Engineer: What surface of the target does the binder cover?

Analyst: A patch of helices, with an adjoining strand and loops, on an AMP-binding enzyme C-terminal domain-containing protein from Actinomycetes. The structures and binding effects here are computed, not measured.

Engineer: The binder is a nanobody, and numbering runs sequentially along each chain.

The target sequence is: MGRGSAVVNTGGEKVYPLEVEEALLTHPAVADAVVLGAPDARFGEIVTAVVERSGDVSAEELLAHVDGLLAGYKRPRHILFRPSMDRTPTGKVDLVRLREEMIRDRGEGAAS

The starting binder is: QVQLQESGGGLVQPGGSLRLSCAASGSISGLTSWGWYRQAPGKQREPVAISLSFGKTEYAEPVKGRFTISRDNAQNKVYLQMNSLKPEDTAVYYCWLRWGARRGKSWGQGTQVTVSS

Folding the sequences together gives this model.
Amino acid sequence: MGRGSAVVNTGGEKVYPLEVEEALLTHPAVADAVVLGAPDARFGEIVTAVVERSGDVSAEELLAHVDGLLAGYKRPRHILFRPSMDRTPTGKVDLVRLREEMIRDRGEGAAS
Amino acid sequence: QVQLQESGGGLVQPGGSLRLSCAASGSISGLTSWGWYRQAPGKQREPVAISLSFGKTEYAEPVKGRFTISRDNAQNKVYLQMNSLKPEDTAVYYCWLRWGARRGKSWGQGTQVTVSS
């Protein structure tokens, strides 16, 4: 539960990262997915996903895939691909680091 | 390493039915998501039916009301019941099973379904 405590609040809607992660993981080319909230001036937070691929897939293809599985407000607004999530043997991931990488990838990290 | 074997494919006339089976070599009680995909010759692979851990099952629009997926944890099998088959359903059908993010996906080799008169 500790990893799932970060419900994403986007534009007044609650989005549970695990639901979005599971939807992404149904794609054959997705090996791992971590969904998190990133700061956004309009919505407070937006849904974002960090994805480790096991095959060739674009962000556009992944978004089309989950659009059929999830309500629109739950759809990731940004996808960052990583070669590995660097999980510990117990499956834990460094969410602070991933969130910082996401912010930087969106191009807003230039202010830091 | 969980291995998957699909069976139950074959040749059927339009309007007929088939039940596909996917046998897993290990326990499926810990599955988080699973489903069936299909690929027709010269076409992209497409999802047919997907079961998610939040209890949601989604069917591709062309198969809604005709196809049903199910799961038997005791026998380590998942199924695709296909009714009112159409020539457009002709494809190789693949099952896939997932045990959380860390285990990745297991795929079968596929079973051919041919719908023609």
């Amino acid at each position: 539960m500790g990893r799932g405590s970060a419900v994403v609040n986007t534009g007044g809607e609650k989005v549970y990262p695990l639901e979005v992660e599971e939807a992404l993981l149904t794609h054959p080319a997705v090996a791992d997915a971590v969904v998190l909230g990133a700061p956004d001036a309009r919505f407070g937070e937006i849904v974002t996903a960090v994805v480790e691929r096991s095959g060739d897939v674009s962000a556009e293809e992944l978004l089309a895939h989950v659009d059929g599985l999830l309500a629109g407000y739950k759809r990731p607004r940004h996808i960052l691909f990583r070669p590995s999530m660097d999980r510990t043997p117990t499956g834990k991931v460094d969410l602070v680091r991933l969130r910082e990488e996401m912010i930087r990838d969106r191009g807003e990290g230039a202010a830091s | 390493q969980v291995q998957l074997q699909e069976s139950g494919g074959g040749l059927v006339q339009p309007g007929g039915s088939l039940r596909l089976s996917c046998a897993a070599s290990g326990s499926i009680s810990g599955l988080t998501s699973w489903g069936w995909y299909r690929q027709a010759p010269g076409k992209q692979r497409e999802p047919v039916a997907i079961s998610l851990s939040f209890g949601k099952t989604e069917y591709a629009e062309p198969v809604k009301g005709r196809f049903t997926i199910s799961r038997d944890n005791a026998q380590n099998k998942v199924y695709l019941q296909m009714n009112s088959l159409k020539p457009e359903d002709t494809a190789v059908y693949y099952c896939w099973l997932r045990w959380g993010a860390r285990r990745g996906k297991s795929w079968g080799q596929g079973t051919q379904v041919t719908v023609s008169s």

The first trial combines S33→G in CDR1, I50→L and F54→Q in CDR2, and R102→F in CDR3. What happens?

Analyst: The starting binder has no reliable placement, so its contacts are unknown. Predicted affinity is lower. The variant is no easier to place, which leaves the cause unclear.

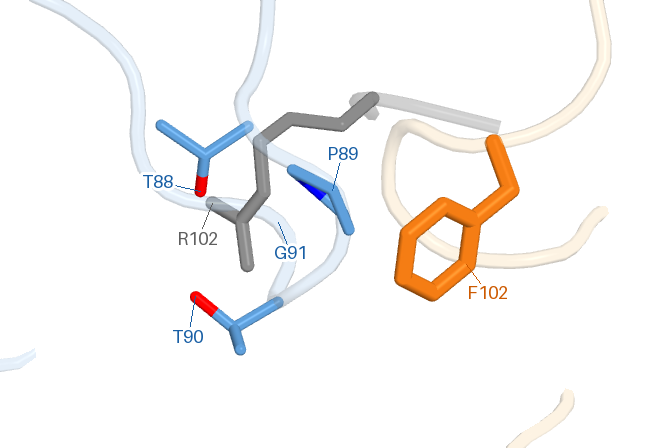
R102→F is overlaid near target T88, P89, T90 and G91, with the old side chain gray, the new one orange and the target blue. Each close-up shows one of several predicted models, with close polar atoms joined by dashes; the discussion ignores those that don't recur across predictions.

Engineer: What about K56→I in CDR2 with W96→E in CDR3?

Analyst: The pair is computed to be unfavorable. Neither version docks convincingly, so contacts offer no explanation.

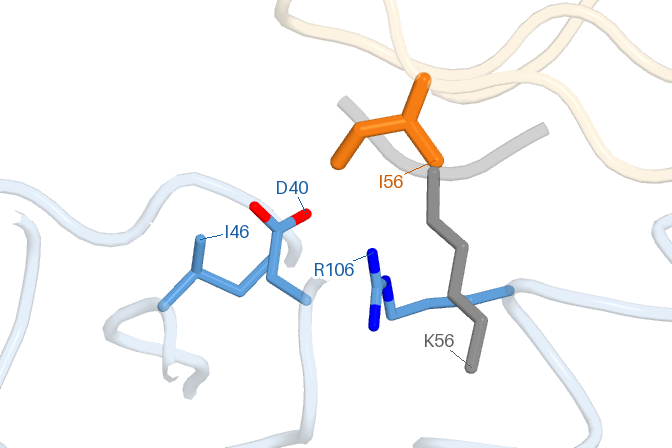
K56→I is overlaid near target D40, I46 and R106.

Engineer: And S33→Y with the CDR3 changes A101→V and K105→Q?

Analyst: Predicted affinity is about the same, and the placement is still uncertain. The starting binder remains the parent sequence, the best design so far, on which each trial builds.

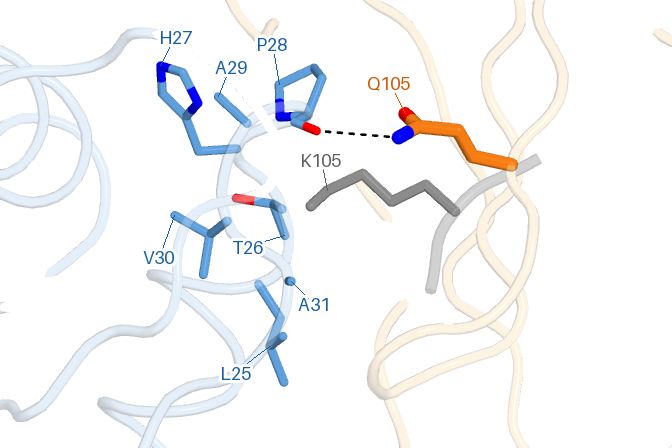
K105→Q is shown with target residues L25 through A31.

Engineer: How does I50→L do alone?

Analyst: Predicted affinity is higher, and the change enters the parent sequence. The binder now has a credible pose, with its L50 against target T26. Leucine branches farther from the backbone than isoleucine, which may fit this helix better.

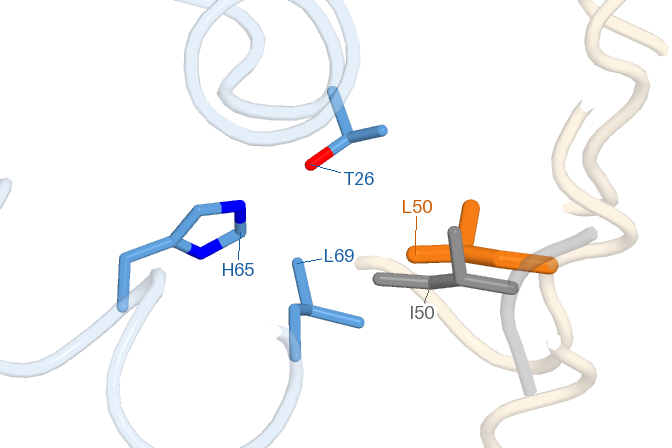
I50→L is shown with target T26, H65 and L69.

Engineer: Next is S53→A in CDR2 with K105→Q. What do the old residues touch?

Analyst: Binder S53 hydrogen-bonds to target E22 through both backbone and side chain, while binder K105 grazes target V30 and A31. The combination is computed to be unfavorable, and the pose becomes uncertain. Losing the serine hydroxyl may matter in this parent sequence, but neither change is isolated.

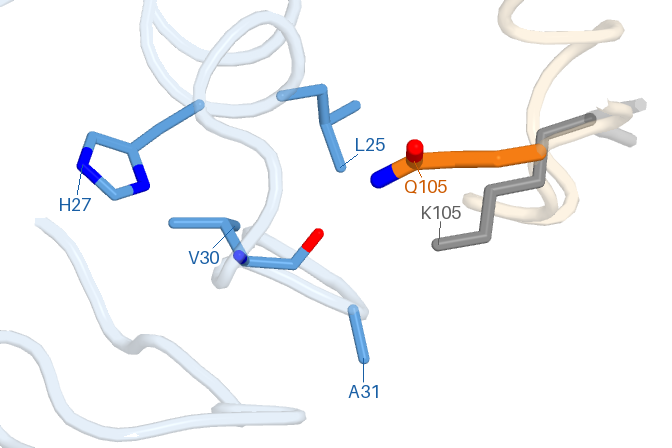
K105→Q is overlaid near target L25, H27, V30 and A31.

Engineer: What does F54→S do?

Analyst: Binder F54 rests against target E19. With serine, predicted affinity is much lower and no dependable pose remains. The ring probably supplies a contact surface that this parent sequence needs.

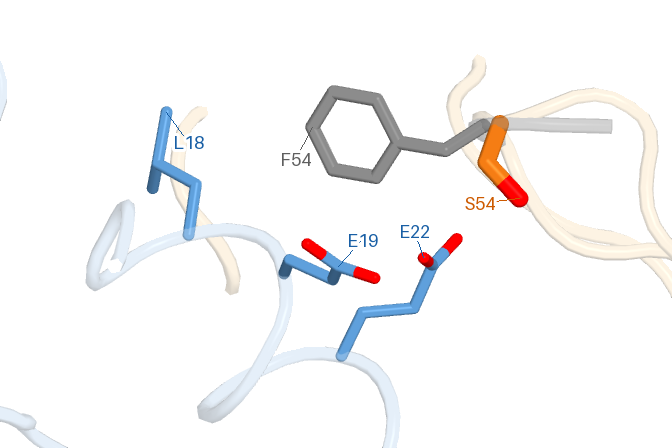
F54→S is overlaid near target L18, E19 and E22.

Engineer: And W96→I?

Analyst: Binder W96 lies against target T26. The change is computed to be strongly unfavorable, and the binder loses its clear placement. Isoleucine is still hydrophobic, so the loss may concern the size or flat shape of the ring.

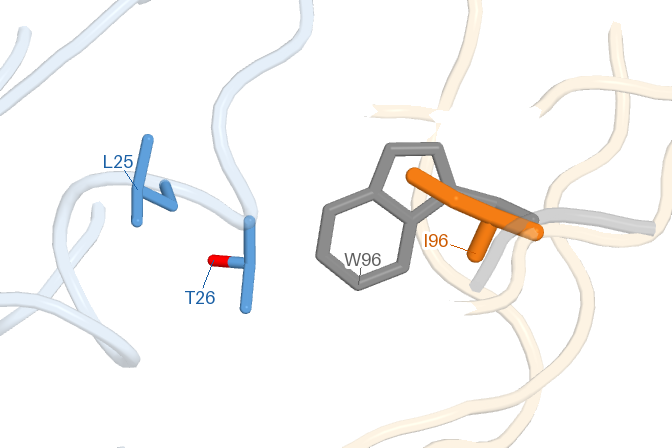
W96→I is shown with target L25 and T26.

Engineer: Suppose S33→M accompanies K105→Q?

Analyst: Binder S33 touches and hydrogen-bonds to target E22, and binder K105 only brushes target V30 and A31. Predicted affinity is higher, so both changes are carried forward. Binder M33 spans target E22 and L25, and binder Q105 hydrogen-bonds to the backbone of target P28. Binder R98 gains hydrogen bonds to the target backbone at L25, V30 and A31, though binder L52 leaves target E22. Methionine's nonpolar reach and these new bonds may both contribute.

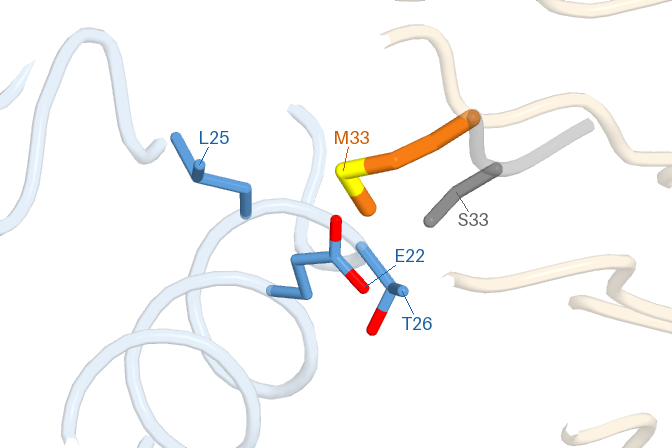
S33→M is shown with target E22, L25 and T26.

Engineer: What about L31→M in CDR1 and E58→D in CDR2, along with S53→G and Q105→N?

Analyst: Binder L31 contacts target L18, and binder E58 contacts target L69. Binder S53 and Q105 bond to target E22 and P28, respectively. The set is computed to be unfavorable. Binder M31 and D58 keep their partners, but G53 retains only the backbone bond, and the shorter N105 has no lasting contact. Binder K56 also loses a salt bridge to target E19, while binder R103 and W107 lose packing against target D32 and P28. These scattered losses could add up.

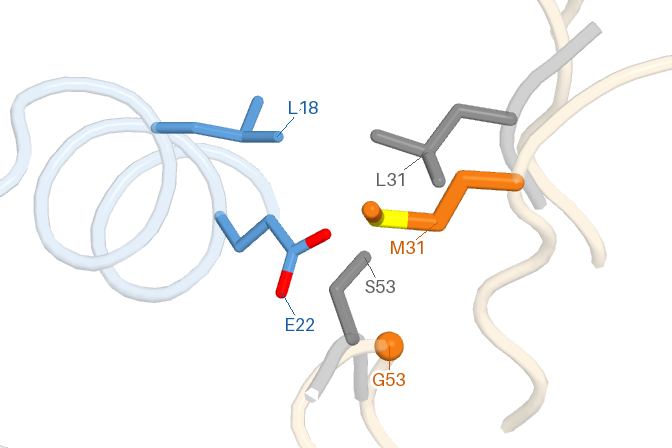
L31→M and S53→G are shown with target L18 and E22.

Engineer: How does R103→P in CDR3 fare?

Analyst: Binder R103 forms salt bridges with target E21 and D32 and touches target L25, though it sits near the like-charged target R87. Predicted affinity is lower. Proline contacts target L25, D32 and R87, but cannot pair with the acids, which probably costs more than relieving the repulsion gains.

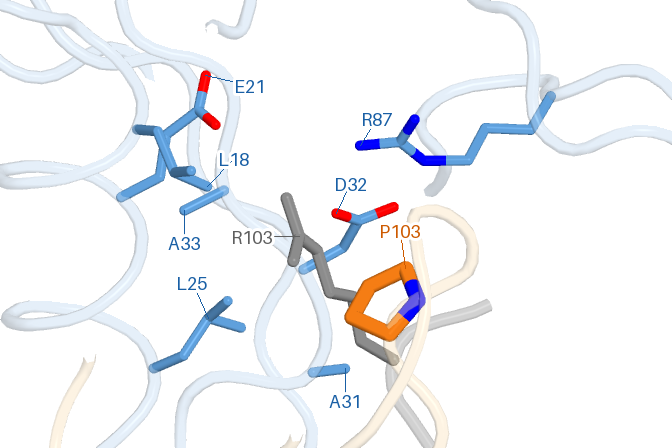
R103→P is shown with target E21, L25, D32 and R87.

Engineer: And its neighbor, with R102→W?

Analyst: Binder R102 has no consistent target contact. Tryptophan is computed to be strongly unfavorable. The binder takes a different pose, with W102 just skimming target V93 and L95. In this parent sequence, the ring may favor a poorer arrangement.

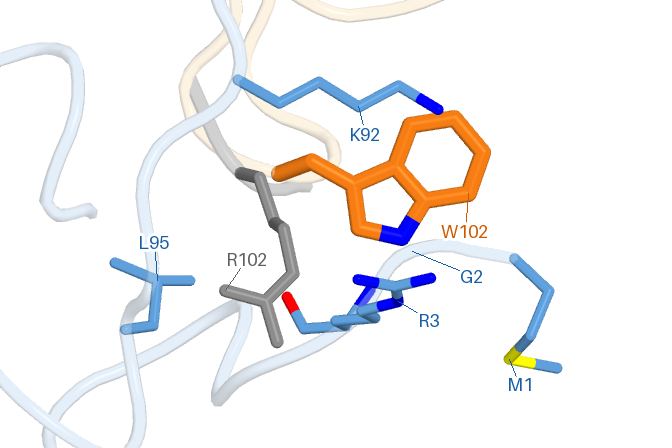
R102→W is overlaid near target M1, G2, R3, K92 and L95.

Engineer: What happens with L50→I?

Analyst: Binder L50 sits against target T26. Restoring isoleucine makes predicted affinity much lower. It still touches target T26, but the pose shifts. Binder A101 gains contact with target L25 and D32, and binder R102 bonds to the backbone of target A31, while binder W96 and R103 lose packing against target L25 and D32, respectively. As in the earlier I50→L trial, branching seems to affect how the whole binder sits.

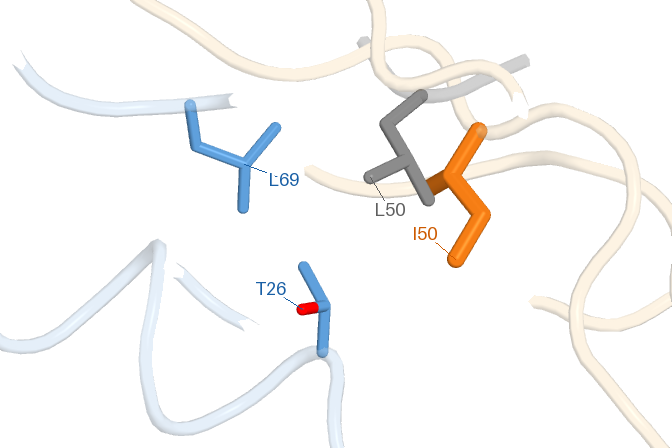
L50→I is shown with target T26 and L69.

Engineer: Now consider S53→E, R102→T and R103→K together.

Analyst: Binder S53 bonds to target E22, binder R102 has no steady partner, and binder R103 pairs with target E21 and D32. Predicted affinity is far lower, with no trustworthy pose. A glutamate beside target E22 could be repelled, although the other changes may share the blame.

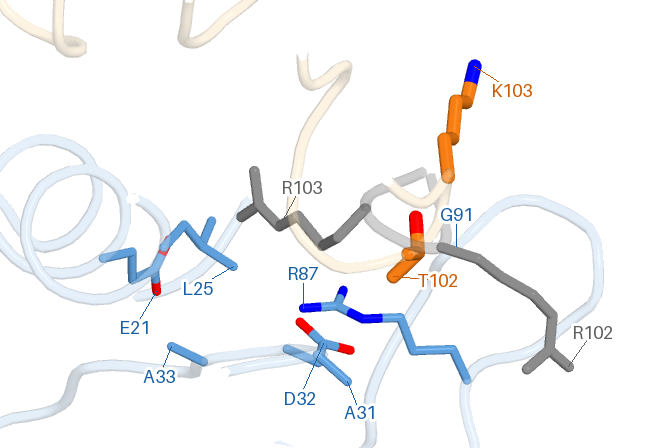
R103→K and R102→T are overlaid near target E21, D32, R87 and G91.

Engineer: What if F54→S comes with E58→L?

Analyst: Here binder F54 touches target L18, and binder E58 touches target L69. Predicted affinity is essentially unchanged, so the parent sequence stays. In a shifted pose, binder S54 hydrogen-bonds to target E22, and binder L58 meets target A23 and L69. Binder P47, L50 and L52 gain contact with target H65, L69 and E22, respectively, while CDR3 loses some contacts. The gains may offset the missing ring, whose importance seems to depend on context.

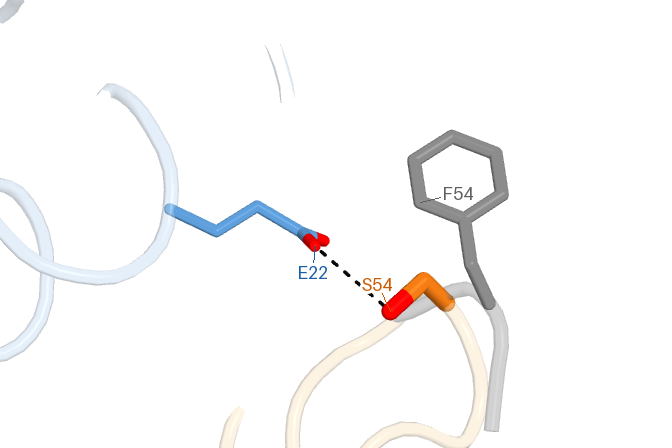
F54→S is overlaid near target E22.

Engineer: What about S53→A, G55→A, K56→G and E58→L, all in CDR2?

Analyst: Binder S53 bonds to target E22, and binder G55 has no stable contact. Binder K56 forms a salt bridge with target E19, and binder E58 touches target L69. The set is computed to be favorable and joins the parent sequence.

The pose shifts, and binder A53 and A55 both offer backbone hydrogen bonds to target E22, with A55 also touching target E19. Binder G56 gives up the salt bridge, and L58 lies against target L69. Binder P47, L50 and L52 gain the same contacts as in the previous trial. Binder W96 leaves target L25, and binder R103 loses packing on target D32 but also moves away from target R87. Backbone bonding and nonpolar packing plausibly outweigh the losses, though no single change can be credited.

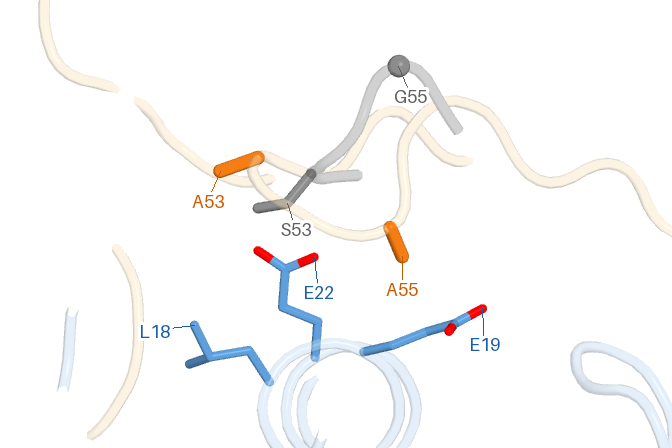
S53→A and G55→A are shown with target L18, E19 and E22.

Engineer: How do L52→W and L58→D do?

Analyst: Binder L52 rests on target E22 and T26, and binder L58 on target L69. Predicted affinity is much lower, and the placement becomes unreliable. Tryptophan may crowd the helix, and aspartate is a poor chemical match for the target's leucine.

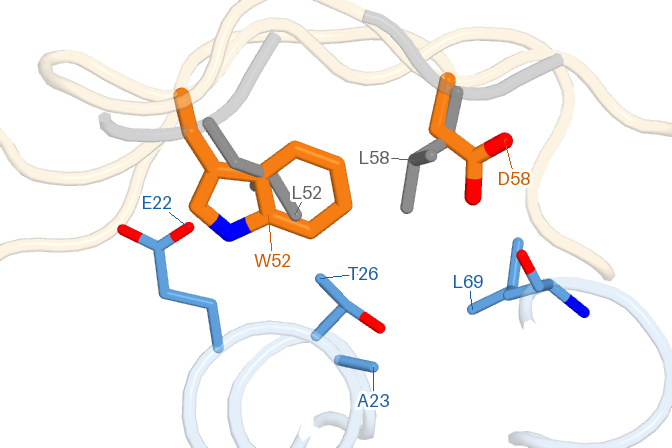
L52→W and L58→D are overlaid near target E22, A23, T26 and L69.

Engineer: And L52→Y, A53→K, F54→H and W96→N?

Analyst: Binder L52 and W96 both touch target T26, and binder L52, A53 and F54 all engage target E22. Binder F54 also covers target Y16, L18 and E19. The combination is computed to be strongly unfavorable, leaving no clear pose. Altering so much of the helix contact may spoil the fit, but the effects cannot be separated.

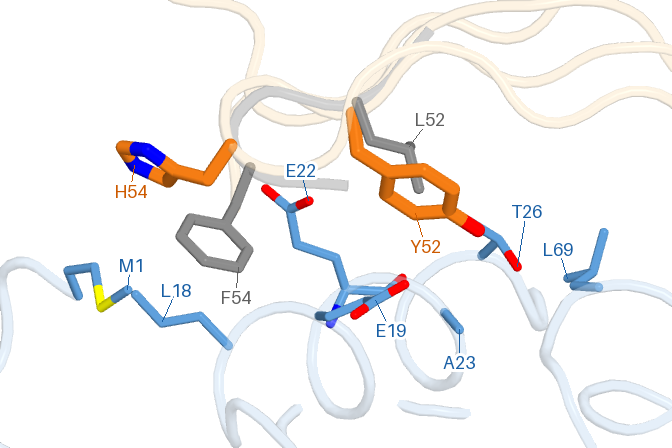
F54→H and L52→Y are overlaid near target L18, E19, E22 and T26.

Engineer: What comes of L50→G, L52→F, F54→M and L58→Y?

Analyst: These binder residues cover the target from Y16 and L18 across E22 and T26 to L69. Predicted affinity is far lower, and the docking is uncertain. Glycine may leave a gap while the new rings crowd their surroundings. Every trial with an aromatic at binder position 52 fares badly, though always alongside other changes.

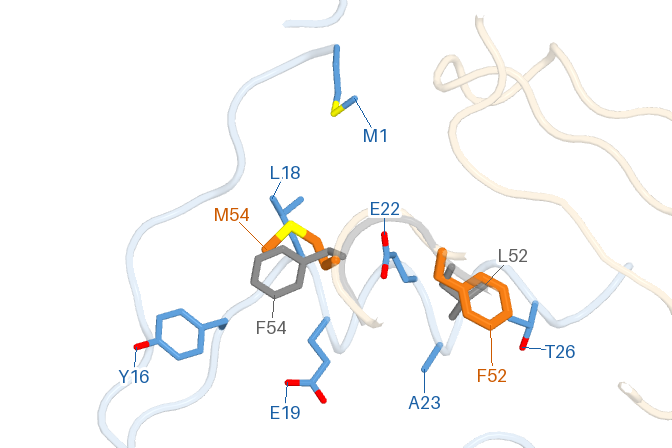
F54→M and L52→F are shown with target Y16, L18, E19, E22 and T26.

Engineer: What about W96→H, R102→W and Q105→W in CDR3?

Analyst: Binder W96 touches target T26, and binder Q105 touches and bonds to target P28. Binder R102 now bonds to the backbone of target A31 and pairs with target D32, but lies close to the positive target R87. Predicted affinity is higher, and all three changes are kept.

The pose shifts, and binder W102 lies against target R87, T90 and G91. Binder H96 has no persistent contact, and W105 only grazes target A31. Binder M33 trades target E22 for T26, and framework Y37 reaches target T26 and P28. Binder L50 leaves target L69, and binder R98 loses its bond to target L25. A neutral ring may suit target R87 better than another arginine, but R102→W alone is unfavorable in an earlier parent sequence, so context probably matters.

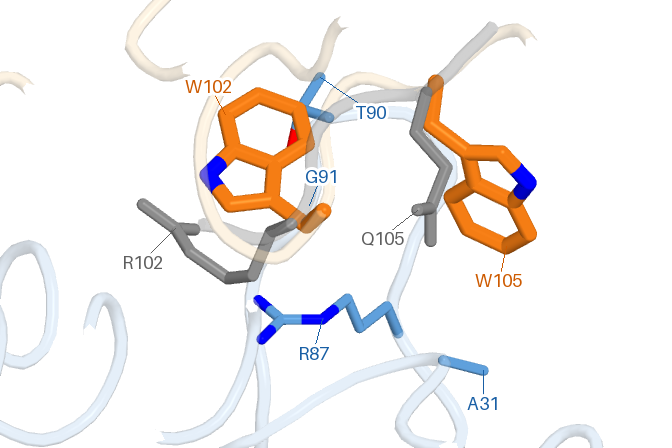
R102→W and Q105→W are overlaid near target A31, R87, T90 and G91.

Engineer: Which design is best overall?

Analyst: That last one. Its predicted affinity is much higher than the starting binder's, although confidence in its interface is only moderate.

Its sequence is: QVQLQESGGGLVQPGGSLRLSCAASGSISGLTMWGWYRQAPGKQREPVALSLAFAGTLYAEPVKGRFTISRDNAQNKVYLQMNSLKPEDTAVYYCHLRWGAWRGWSWGQGTQVTVSS

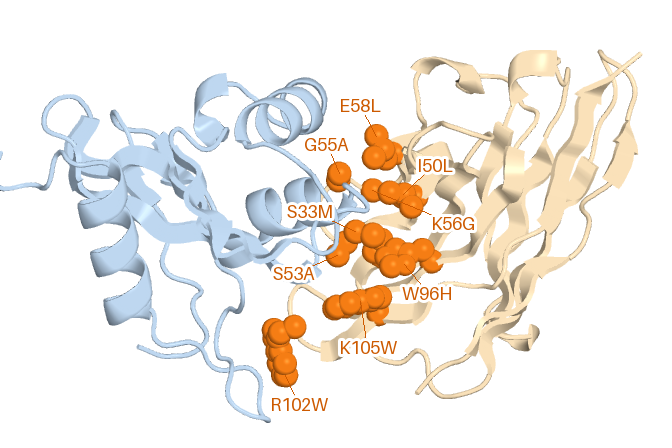
The whole final complex is shown with the target pale blue, the binder pale orange and side chains that differ from the start as orange spheres.

Engineer: What does this target want from a binder?

Analyst: The predictions favor nonpolar cover for target L25 and T26, supplied by binder M33, L50 and L52. Leucine over isoleucine at binder position 50 is the best-supported preference. Target E22 takes backbone hydrogen bonds from binder positions 53 to 55, where small alanines flank a phenylalanine lying over target L18 and E19.

Around that center, binder L58 meets target L69, binder R98 bonds to the backbone of target A31, and binder W102 covers the target loop at R87, T90 and G91. The framework contributes too, with binder Y37 and W107 at target P28 and binder P47 at target H65.

On the binder, the predictions argue against isoleucine at 50 or 96 and proline at 103. More tentatively, since these come from combined changes, they disfavor aromatics at 52, charges at 53 and aspartate at 58. Serine at 54 and tryptophan at 102 give different results in different sequences, so each needs judging together with its surroundings.